# Designing an antibody Fv against FeoA

The starting design is an antibody Fv, with heavy (HC) and light (LC) variable domains, set against the bacterial iron transport protein FeoA.

Target sequence: MLNDVKCGQRARIHCHHATGAMRRRLLDLGFVPHAEVDVIRRAPFGDPIQCRVANCCVTLSSSEAKLIEVDQEA

Starting design: VH: QVQLQQSGDDLVKPGASVKLSCKASGYTFTNHGMDWIKQRPGQGLEWIGRIYPASGDAYYNEIFKGKATLTVDISSSTAYIQLSSLSSEDSAVYFCARSTYRYLGLAYWGQGTSVTVSS VL: DIQMTQSPASLSASVGETVTITCRTSGDEYNLVAWYQQKQGKSPQLLVYNAKNLVDGVPSRFSGSGSVTQYTLKISSLQPEDFGNYYCQHTGSPLPTFGGGTKVEIK

Predicted complex (target, then binder):
């Protein structure tokens, strides 16, 4: 899950389980299957999470990042 | 080199349970999900579910909920599927398979484990 | 849930012929379709991902095409080693179902 990716690491989106308005938001921000996501930083308790996707910085909650399945390189 | 080595074939009685293993090597086990696929003799492929070793979260095809349970042991880089309340319909080859960072698809497959439920 | 309908269920062709296998989806797949080959007694092998992209090492006589709800695997100049079963799969989904399969027999 994207929530398990450490700061400074990159992942590729496999799919996500978001529904309703959250799903629309994530798709509009570029969180689509096969997209690359960089995890930039995390708040002290791991929430929120700052990501780069589609050349944009996006902040996700831990609950959002737990809905995003990913594959990591190396 | 990525390898998925599955446990040996099983002959089991109806109503019993069986636990099949898939030992992964050649990559960081927590970087990828592990899929399980069923194939009955002469039939097509059925997706059972996927487990993510990093979180232990598992996702199931609805028709396999209550039948299949996916688990992992990170320390041994091994994924497991447990099949419960076995019947003749569970007689099949069971594959583990893994996606990649580059391909959106199952690029690496275990050799399969044949489960035969005796009547 | 996305339904994958694969056709034909079987076909016979001679070496050197071109064959086409079709997979229709119940909803827009956004090119998130994979194709697999399975020879008898073996594990499936990924041929194509994202509808059109060949996996490294797959012979160029294989090609994938299609969009929206219809996707096609084409095998040009069929070889003896190409007989077996072919499956499409919906990818990029929490429920990545397979098509029903196509058995390719060489005359």
């Amino acid at each position: 899950m994207l929530n398990d990716v450490k700061c400074g690491q990159r992942a590729r989106i496999h799919c996500h389980h978001a529904t309703g308005a959250m799903r629309r938001r994530l798709l509009d921000l570029g969180f689509v299957p096969h997209a690359e996501v960089d995890v930039i930083r995390r708040a002290p308790f791991g929430d929120p999470i700052q990501c780069r996707v589609a050349n944009c910085c996006v902040t996700l909650s831990s609950s959002e990042a737990k809905l995003i399945e990913v594959d990591q390189e190396a | 080199q990525v390898q998925l080595q599955q446990s040996g074939d099983d002959l089991v009685k109806p109503g019993a349970s069986v636990k099949l293993s898939c030992k992964a090597s050649g990559y960081t086990f927590t970087n990828h999900g592990m899929d399980w696929i069923k194939q009955r003799p002469g039939q097509g492929l059925e997706w059972i579910g996927r487990i993510y070793p990093a979180s232990g979260d598992a996702y199931y095809n609805e028709i396999f909920k209550g039948k299949a349970t996916l688990t992992v042991d990170i320390s041994s880089s091994t994924a497991y599927i447990q099949l419960s309340s076995l019947s003749s319909e569970d007689s099949a080859v069971y594959f583990c398979a893994r996606s990649t960072y580059r391909y959106l698809g199952l690029a690496y497959w275990g050799q399969g484990t044949s489960v035969t439920v005796s009547s | 849930d996305i339904q994958m309908t694969q056709s034909p269920a079987s076909l016979s062709a001679s070496v050197g012929e071109t064959v086409t296998i079709t997979c229709r989806t119940s909803g827009d797949e956004y090119n998130l379709v994979a194709w697999y080959q399975q020879k008898q007694g073996k594990s499936p092998q990924l041929l194509v991902y994202n509808a059109k992209n060949l996996v490294d090492g797959v012979p160029s006589r294989f090609s994938g095409s299609g969009s929206v709800t219809q996707y096609t695997l084409k095998i040009s100049s069929l070889q003896p080693e190409d007989f077996g079963n072919y499956y499409c799969q919906h990818t990029g989904s929490p429920l990545p179902t397979f098509g029903g399969g196509t058995k390719v027999e060489i005359k």

Its heavy chain reaches across the target's strands around R12, H14, E69 and D71, while its light chain meets C15, H17, P33 and H34. Numbering is sequential along each chain, and residues without HC or LC belong to the target. All structures and binding changes here are computed, not measured.

## 1. HC N31G/HC Y101W/LC S93M

HC N31 packs against Q72, with a backbone hydrogen bond. HC Y101, in CDR-H3, lies across R10–R12, Q72 and E73 and hydrogen-bonds to R12 and E36. LC S93 grazes H14 and C15. Is this variant favourable or unfavourable for binding?

Result: Strongly unfavourable, by prediction. No reliable pose emerges. Tryptophan lacks tyrosine's hydroxyl, but any of these edits could be responsible.

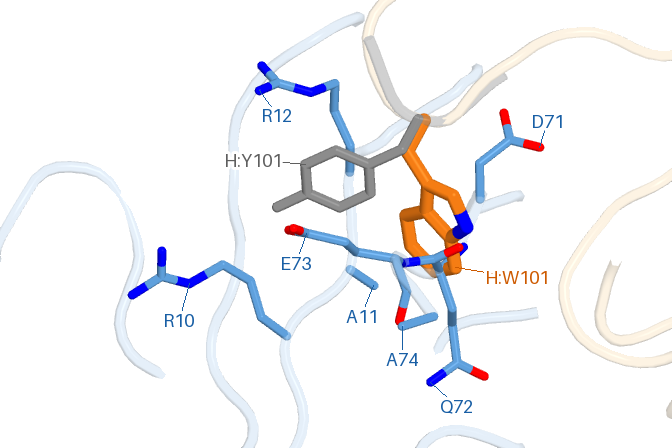
HC Y101W overlaid on the starting pose near R10–R12 and D71–A74, with the old side chain gray, the new orange and target residues blue. The close-ups each come from a single predicted structure, whose polar contacts are dashed; the text goes by what most predictions agree on, which may be fewer bonds.

## 2. HC R50H/HC S99Y/LC S93R

HC R50, in CDR-H2, hydrogen-bonds to H14 and forms a salt bridge with E69. HC S99 hydrogen-bonds to H14 and D71, and LC S93 sits at the rim. Does binding survive intact?

Result: No, predicted binding weakens sharply, and the pose is uncertain. Histidine may be too short and weakly charged for E69, and tyrosine too bulky for serine's place.

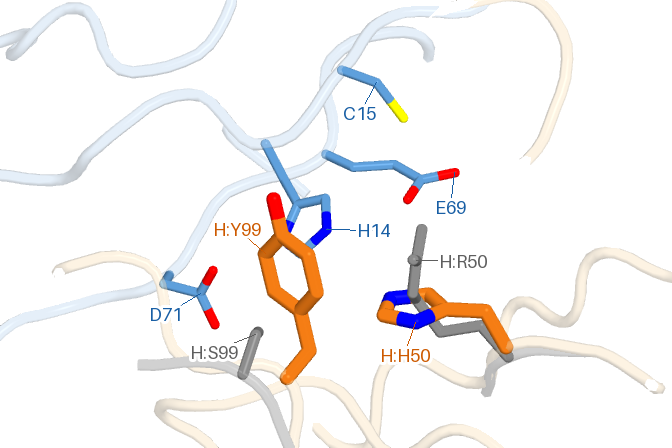
HC R50H/HC S99Y overlaid on the starting pose near H14, C15, E69 and D71.

## 3. HC R50G/LC G92D

HC R50 engages H14 and E69, while LC G92 brushes H14, C15 and P33. Should we worry that these edits might wreck binding?

Result: Yes, binding is predicted to worsen greatly, with no dependable placement. Glycine cannot supply the salt bridge, though the added aspartate may also matter.

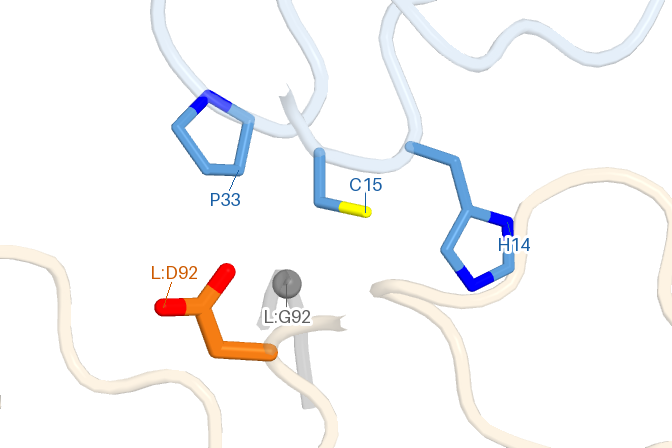
LC G92D overlaid on the starting pose near H14, C15 and P33.

## 4. HC Y101K/LC P94L

HC Y101 covers the patch around R12, and LC P94, in CDR-L3, rests on C15 and H17. How does this variant bind compared with the current lead?

Result: Much more weakly, in the model, and without a trustworthy pose. Lysine brings positive charge near R10 and R12, and losing proline may loosen CDR-L3.

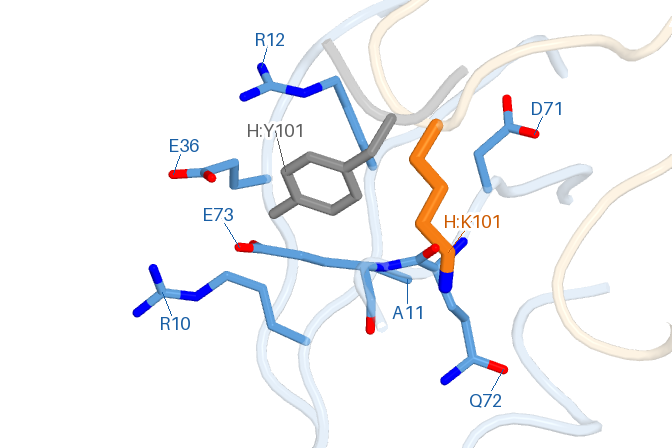
HC Y101K overlaid on the starting pose near R10–R12, E36 and D71–E73.

## 5. HC Y101S/HC L104Y/LC L32H

Beside HC Y101 and its R12 patch, HC L104 packs against H14 and H34. LC L32 touches P33. Would these edits raise or lower binding?

Result: Lower it greatly, the prediction says, leaving the docking unresolved. Serine gives up the ring's broad surface, while both leucines become more polar. The starting design remains the current lead.

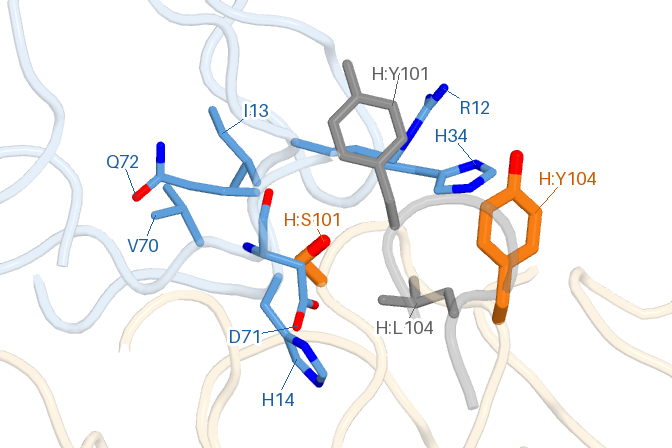
HC Y101S/HC L104Y overlaid on the starting pose near R12–H14, H34 and V70–Q72.

## 6. HC N31H

HC N31, in CDR-H1, leans on Q72 and pairs with it backbone to backbone. What would you expect from histidine here?

Result: Expect stronger binding; this becomes the current lead. HC H31 keeps the same interactions, so the contacts do not explain the gain.

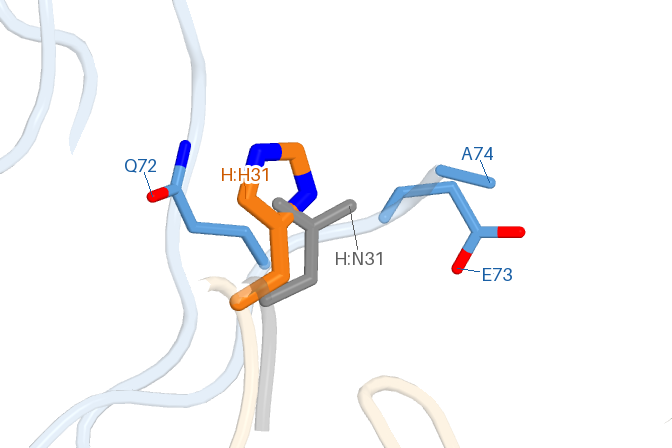
HC N31H beside Q72, E73 and A74.

## 7. HC Y59R/HC L104I

HC Y59 packs against M1 and H17, and HC L104 against H14 and H34. Is the pair favourable or unfavourable?

Result: Unfavourable for predicted binding. HC R59 hydrogen-bonds to H17 but leaves M1, and HC I104 trades H14 for P33. LC N50 loses its hydrogen bond to H34, and LC P94 leaves C15. Isoleucine's earlier branch may fit less well beside H14.

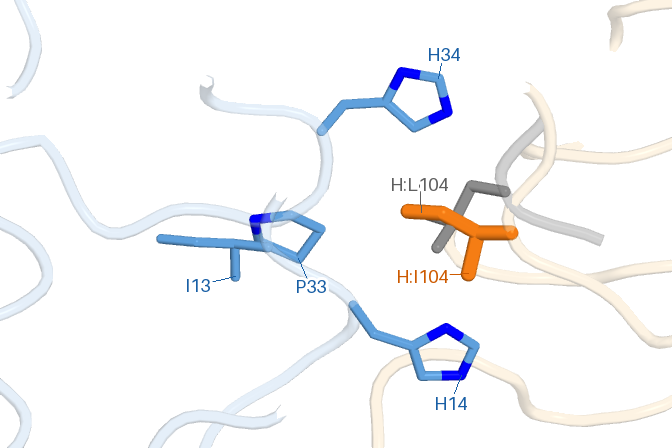
HC L104I beside I13, H14, P33 and H34.

## 8. HC A54P/LC P96R

HC A54 packs against D4, whereas LC P96 makes no lasting target contact. Does binding come through intact?

Result: Yes, and it is predicted to improve, so both edits are kept. LC R96 hydrogen-bonds to H14, while HC P54 only skims D4. HC Y52 exchanges its E69 hydrogen bond for bonds to D4 and the M1 backbone, and HC Y59 loses M1. Arginine's reach plausibly puts an idle position to work.

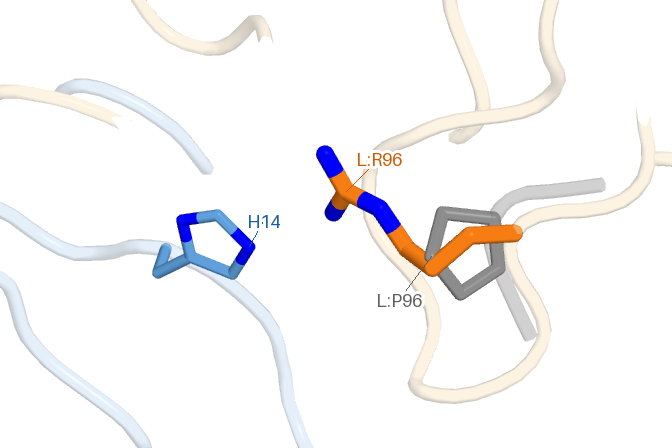
LC P96R beside H14.

## 9. HC Y52R/HC Y59L/HC L104W

HC Y52 bonds to M1 and D4, HC Y59 rests on H17, and HC L104 sits against H14, P33 and H34. Is there reason to fear for binding?

Result: Yes, predicted binding falls steeply and no convincing pose remains. Tryptophan may crowd the histidines, although both tyrosine replacements are also suspects.

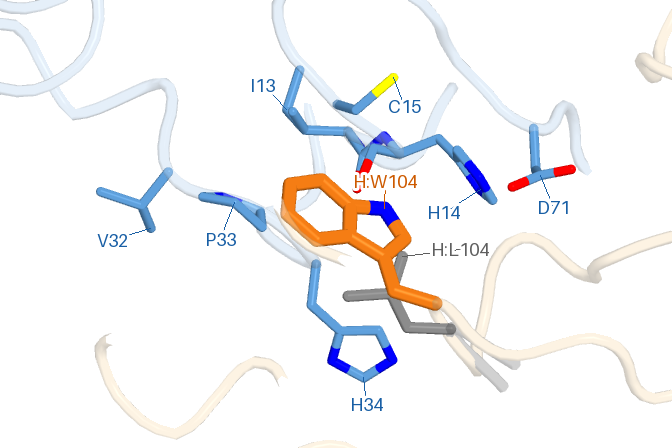
HC L104W overlaid on the earlier pose near I13–C15, V32–H34 and D71.

## 10. LC N31A/LC T91E

LC N31 grazes R23, and LC T91 has no regular target partner. How does this variant compare with the current lead?

Result: It is modelled to bind more tightly and takes the lead. LC A31 lets go of R23, and LC E91 lightly touches H14. HC L104 gains packing on R12 and D71, and LC N50 on H34, though HC R102 loses its backbone bond to H34. The benefit may come from this resettling.

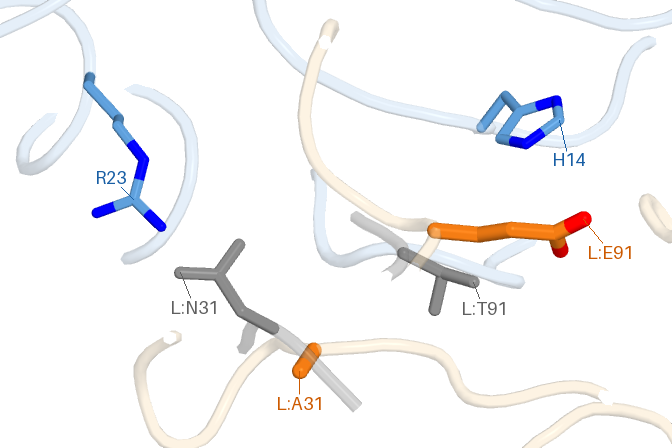
LC T91E/LC N31A with H14 and R23.

## 11. HC Y52K/LC R96F

HC Y52 holds M1 and D4. LC R96 engages H14 and now also forms a salt bridge with E69. Would the edits raise or lower binding?

Result: Lower it, by prediction. HC K52 turns to E69 and the V70 backbone, while LC F96 has no stable contact. Lysine's new salt bridge apparently cannot make up for what is surrendered.

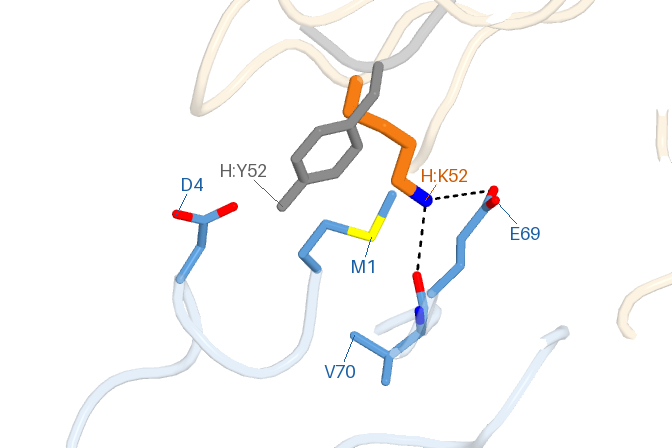
HC Y52K with M1, D4, E69 and V70.

## 12. HC Y59N/HC Y101H

HC Y59 packs against H17, and HC Y101 spans the R12 patch, hydrogen-bonding to E36. What would you expect from these smaller side chains?

Result: Expect weaker binding. HC N59 scarcely reaches H17. HC H101 keeps the backbone bond to R12 and picks up D71, but loses R10 and E36, suggesting that tyrosine's length and hydroxyl matter.

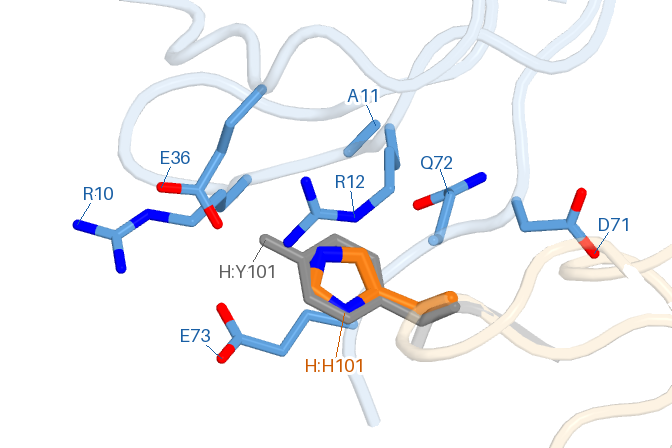
HC Y101H among R10–R12, E36 and D71–E73.

## 13. HC P54A/LC R96P

These edits restore the starting residues. HC P54 skims D4, and LC R96 engages H14 and E69. Is the reversal favourable or unfavourable?

Result: Unfavourable in the model. HC A54 regains packing on D4, but LC P96 is out of contact, and HC Y52 swings its hydrogen bonding back to E69. Together with variant 11, this points to the arginine, without isolating it.

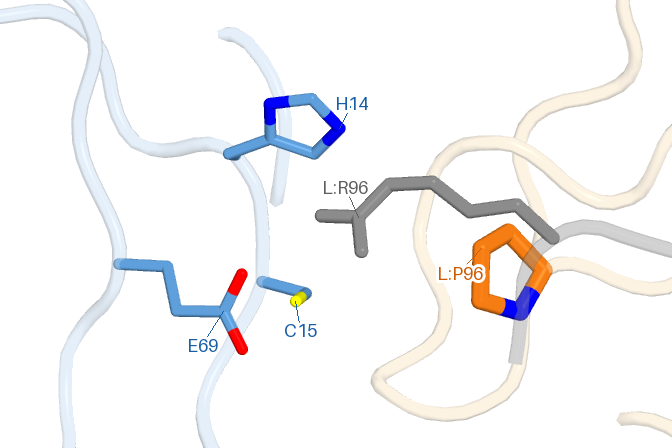
LC R96P with H14, C15 and E69.

## 14. HC Y52N/HC A58P/HC T100S

HC Y52 packs against and hydrogen-bonds to M1 and D4. HC A58 has no persistent contact, and HC T100 brushes D71. Does binding survive?

Result: Yes, and predicted binding improves, giving a new lead. HC N52 keeps both hydrogen bonds without the ring's packing. HC P58 stays clear of the target, and HC S100 still brushes D71. Proline might steady the backbone, but the contacts leave the gain unexplained.

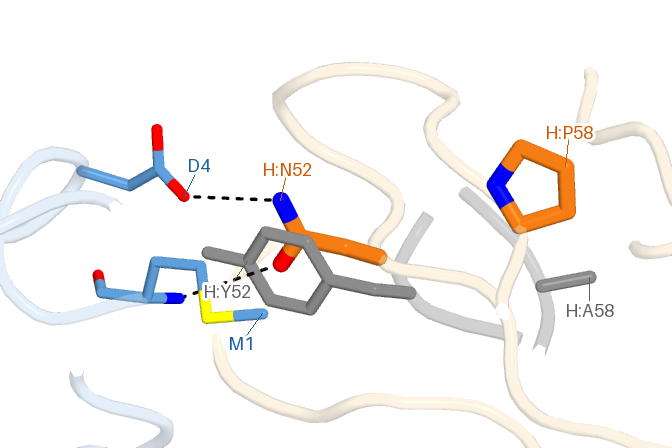
HC Y52N/HC A58P with M1 and D4.

## 15. HC R50Q/HC Y103N/LC S93V

HC R50 now forms salt bridges with E69 and D71. HC Y103 grazes H34, and LC S93 grazes C15. Should these edits worry us?

Result: Yes, predicted binding is far worse, with no credible pose. As with histidine and glycine here, losing the positive charge is a plausible cause, though other edits accompany each replacement.

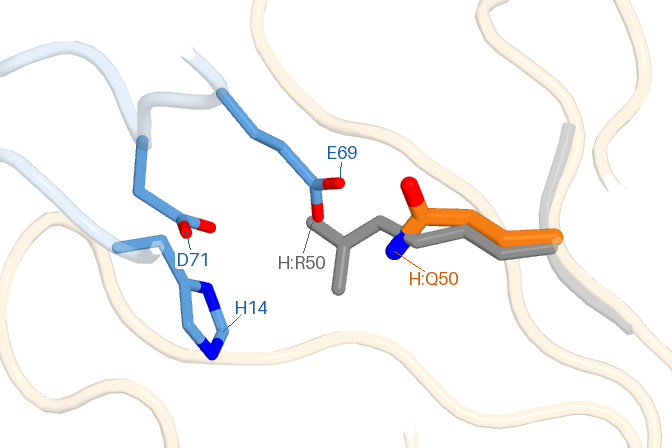
HC R50Q overlaid on the earlier pose near H14, E69 and D71.

## What FeoA wants from a binder

Variant 14 is the best design, with a confidently modelled interface and far better predicted binding than the start. It carries HC N31H/Y52N/A54P/A58P/T100S and LC N31A/T91E/P96R.

Final design: VH: QVQLQQSGDDLVKPGASVKLSCKASGYTFTHHGMDWIKQRPGQGLEWIGRINPPSGDPYYNEIFKGKATLTVDISSSTAYIQLSSLSSEDSAVYFCARSSYRYLGLAYWGQGTSVTVSS VL: DIQMTQSPASLSASVGETVTITCRTSGDEYALVAWYQQKQGKSPQLLVYNAKNLVDGVPSRFSGSGSVTQYTLKISSLQPEDFGNYYCQHEGSPLRTFGGGTKVEIK

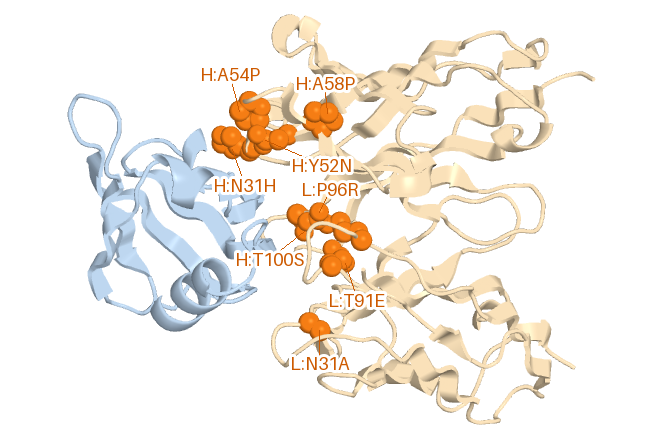
The final complex, with the target pale blue, the binder pale orange and changed side chains as orange spheres.

The predictions favour arginines at HC 50 and LC 96, facing the acidic E69 and D71 patch, where HC H32 and HC S99 add hydrogen bonds to D71. They favour tyrosine at HC 101 across R12 and E36, and leucine at HC 104 against H14 and H34, with LC E91 hydrogen-bonding to H14.

Around this core, they favour histidine at HC 31 against Q72, a neutral hydrogen-bonding residue at HC 52 for M1 and D4, and tyrosine at HC 59 against H17. In the final model, LC Y30 and LC L32 pack on P33, LC P94 covers C15–H17, and LC D28 pairs with R23.

They disfavour replacing either arginine, HC Y59 or HC Y101, placing larger aromatics at HC 104, adding positive charge at HC 52, or enlarging LC S93. Each of these warnings rests on combined edits, so the blame for any single position remains an inference.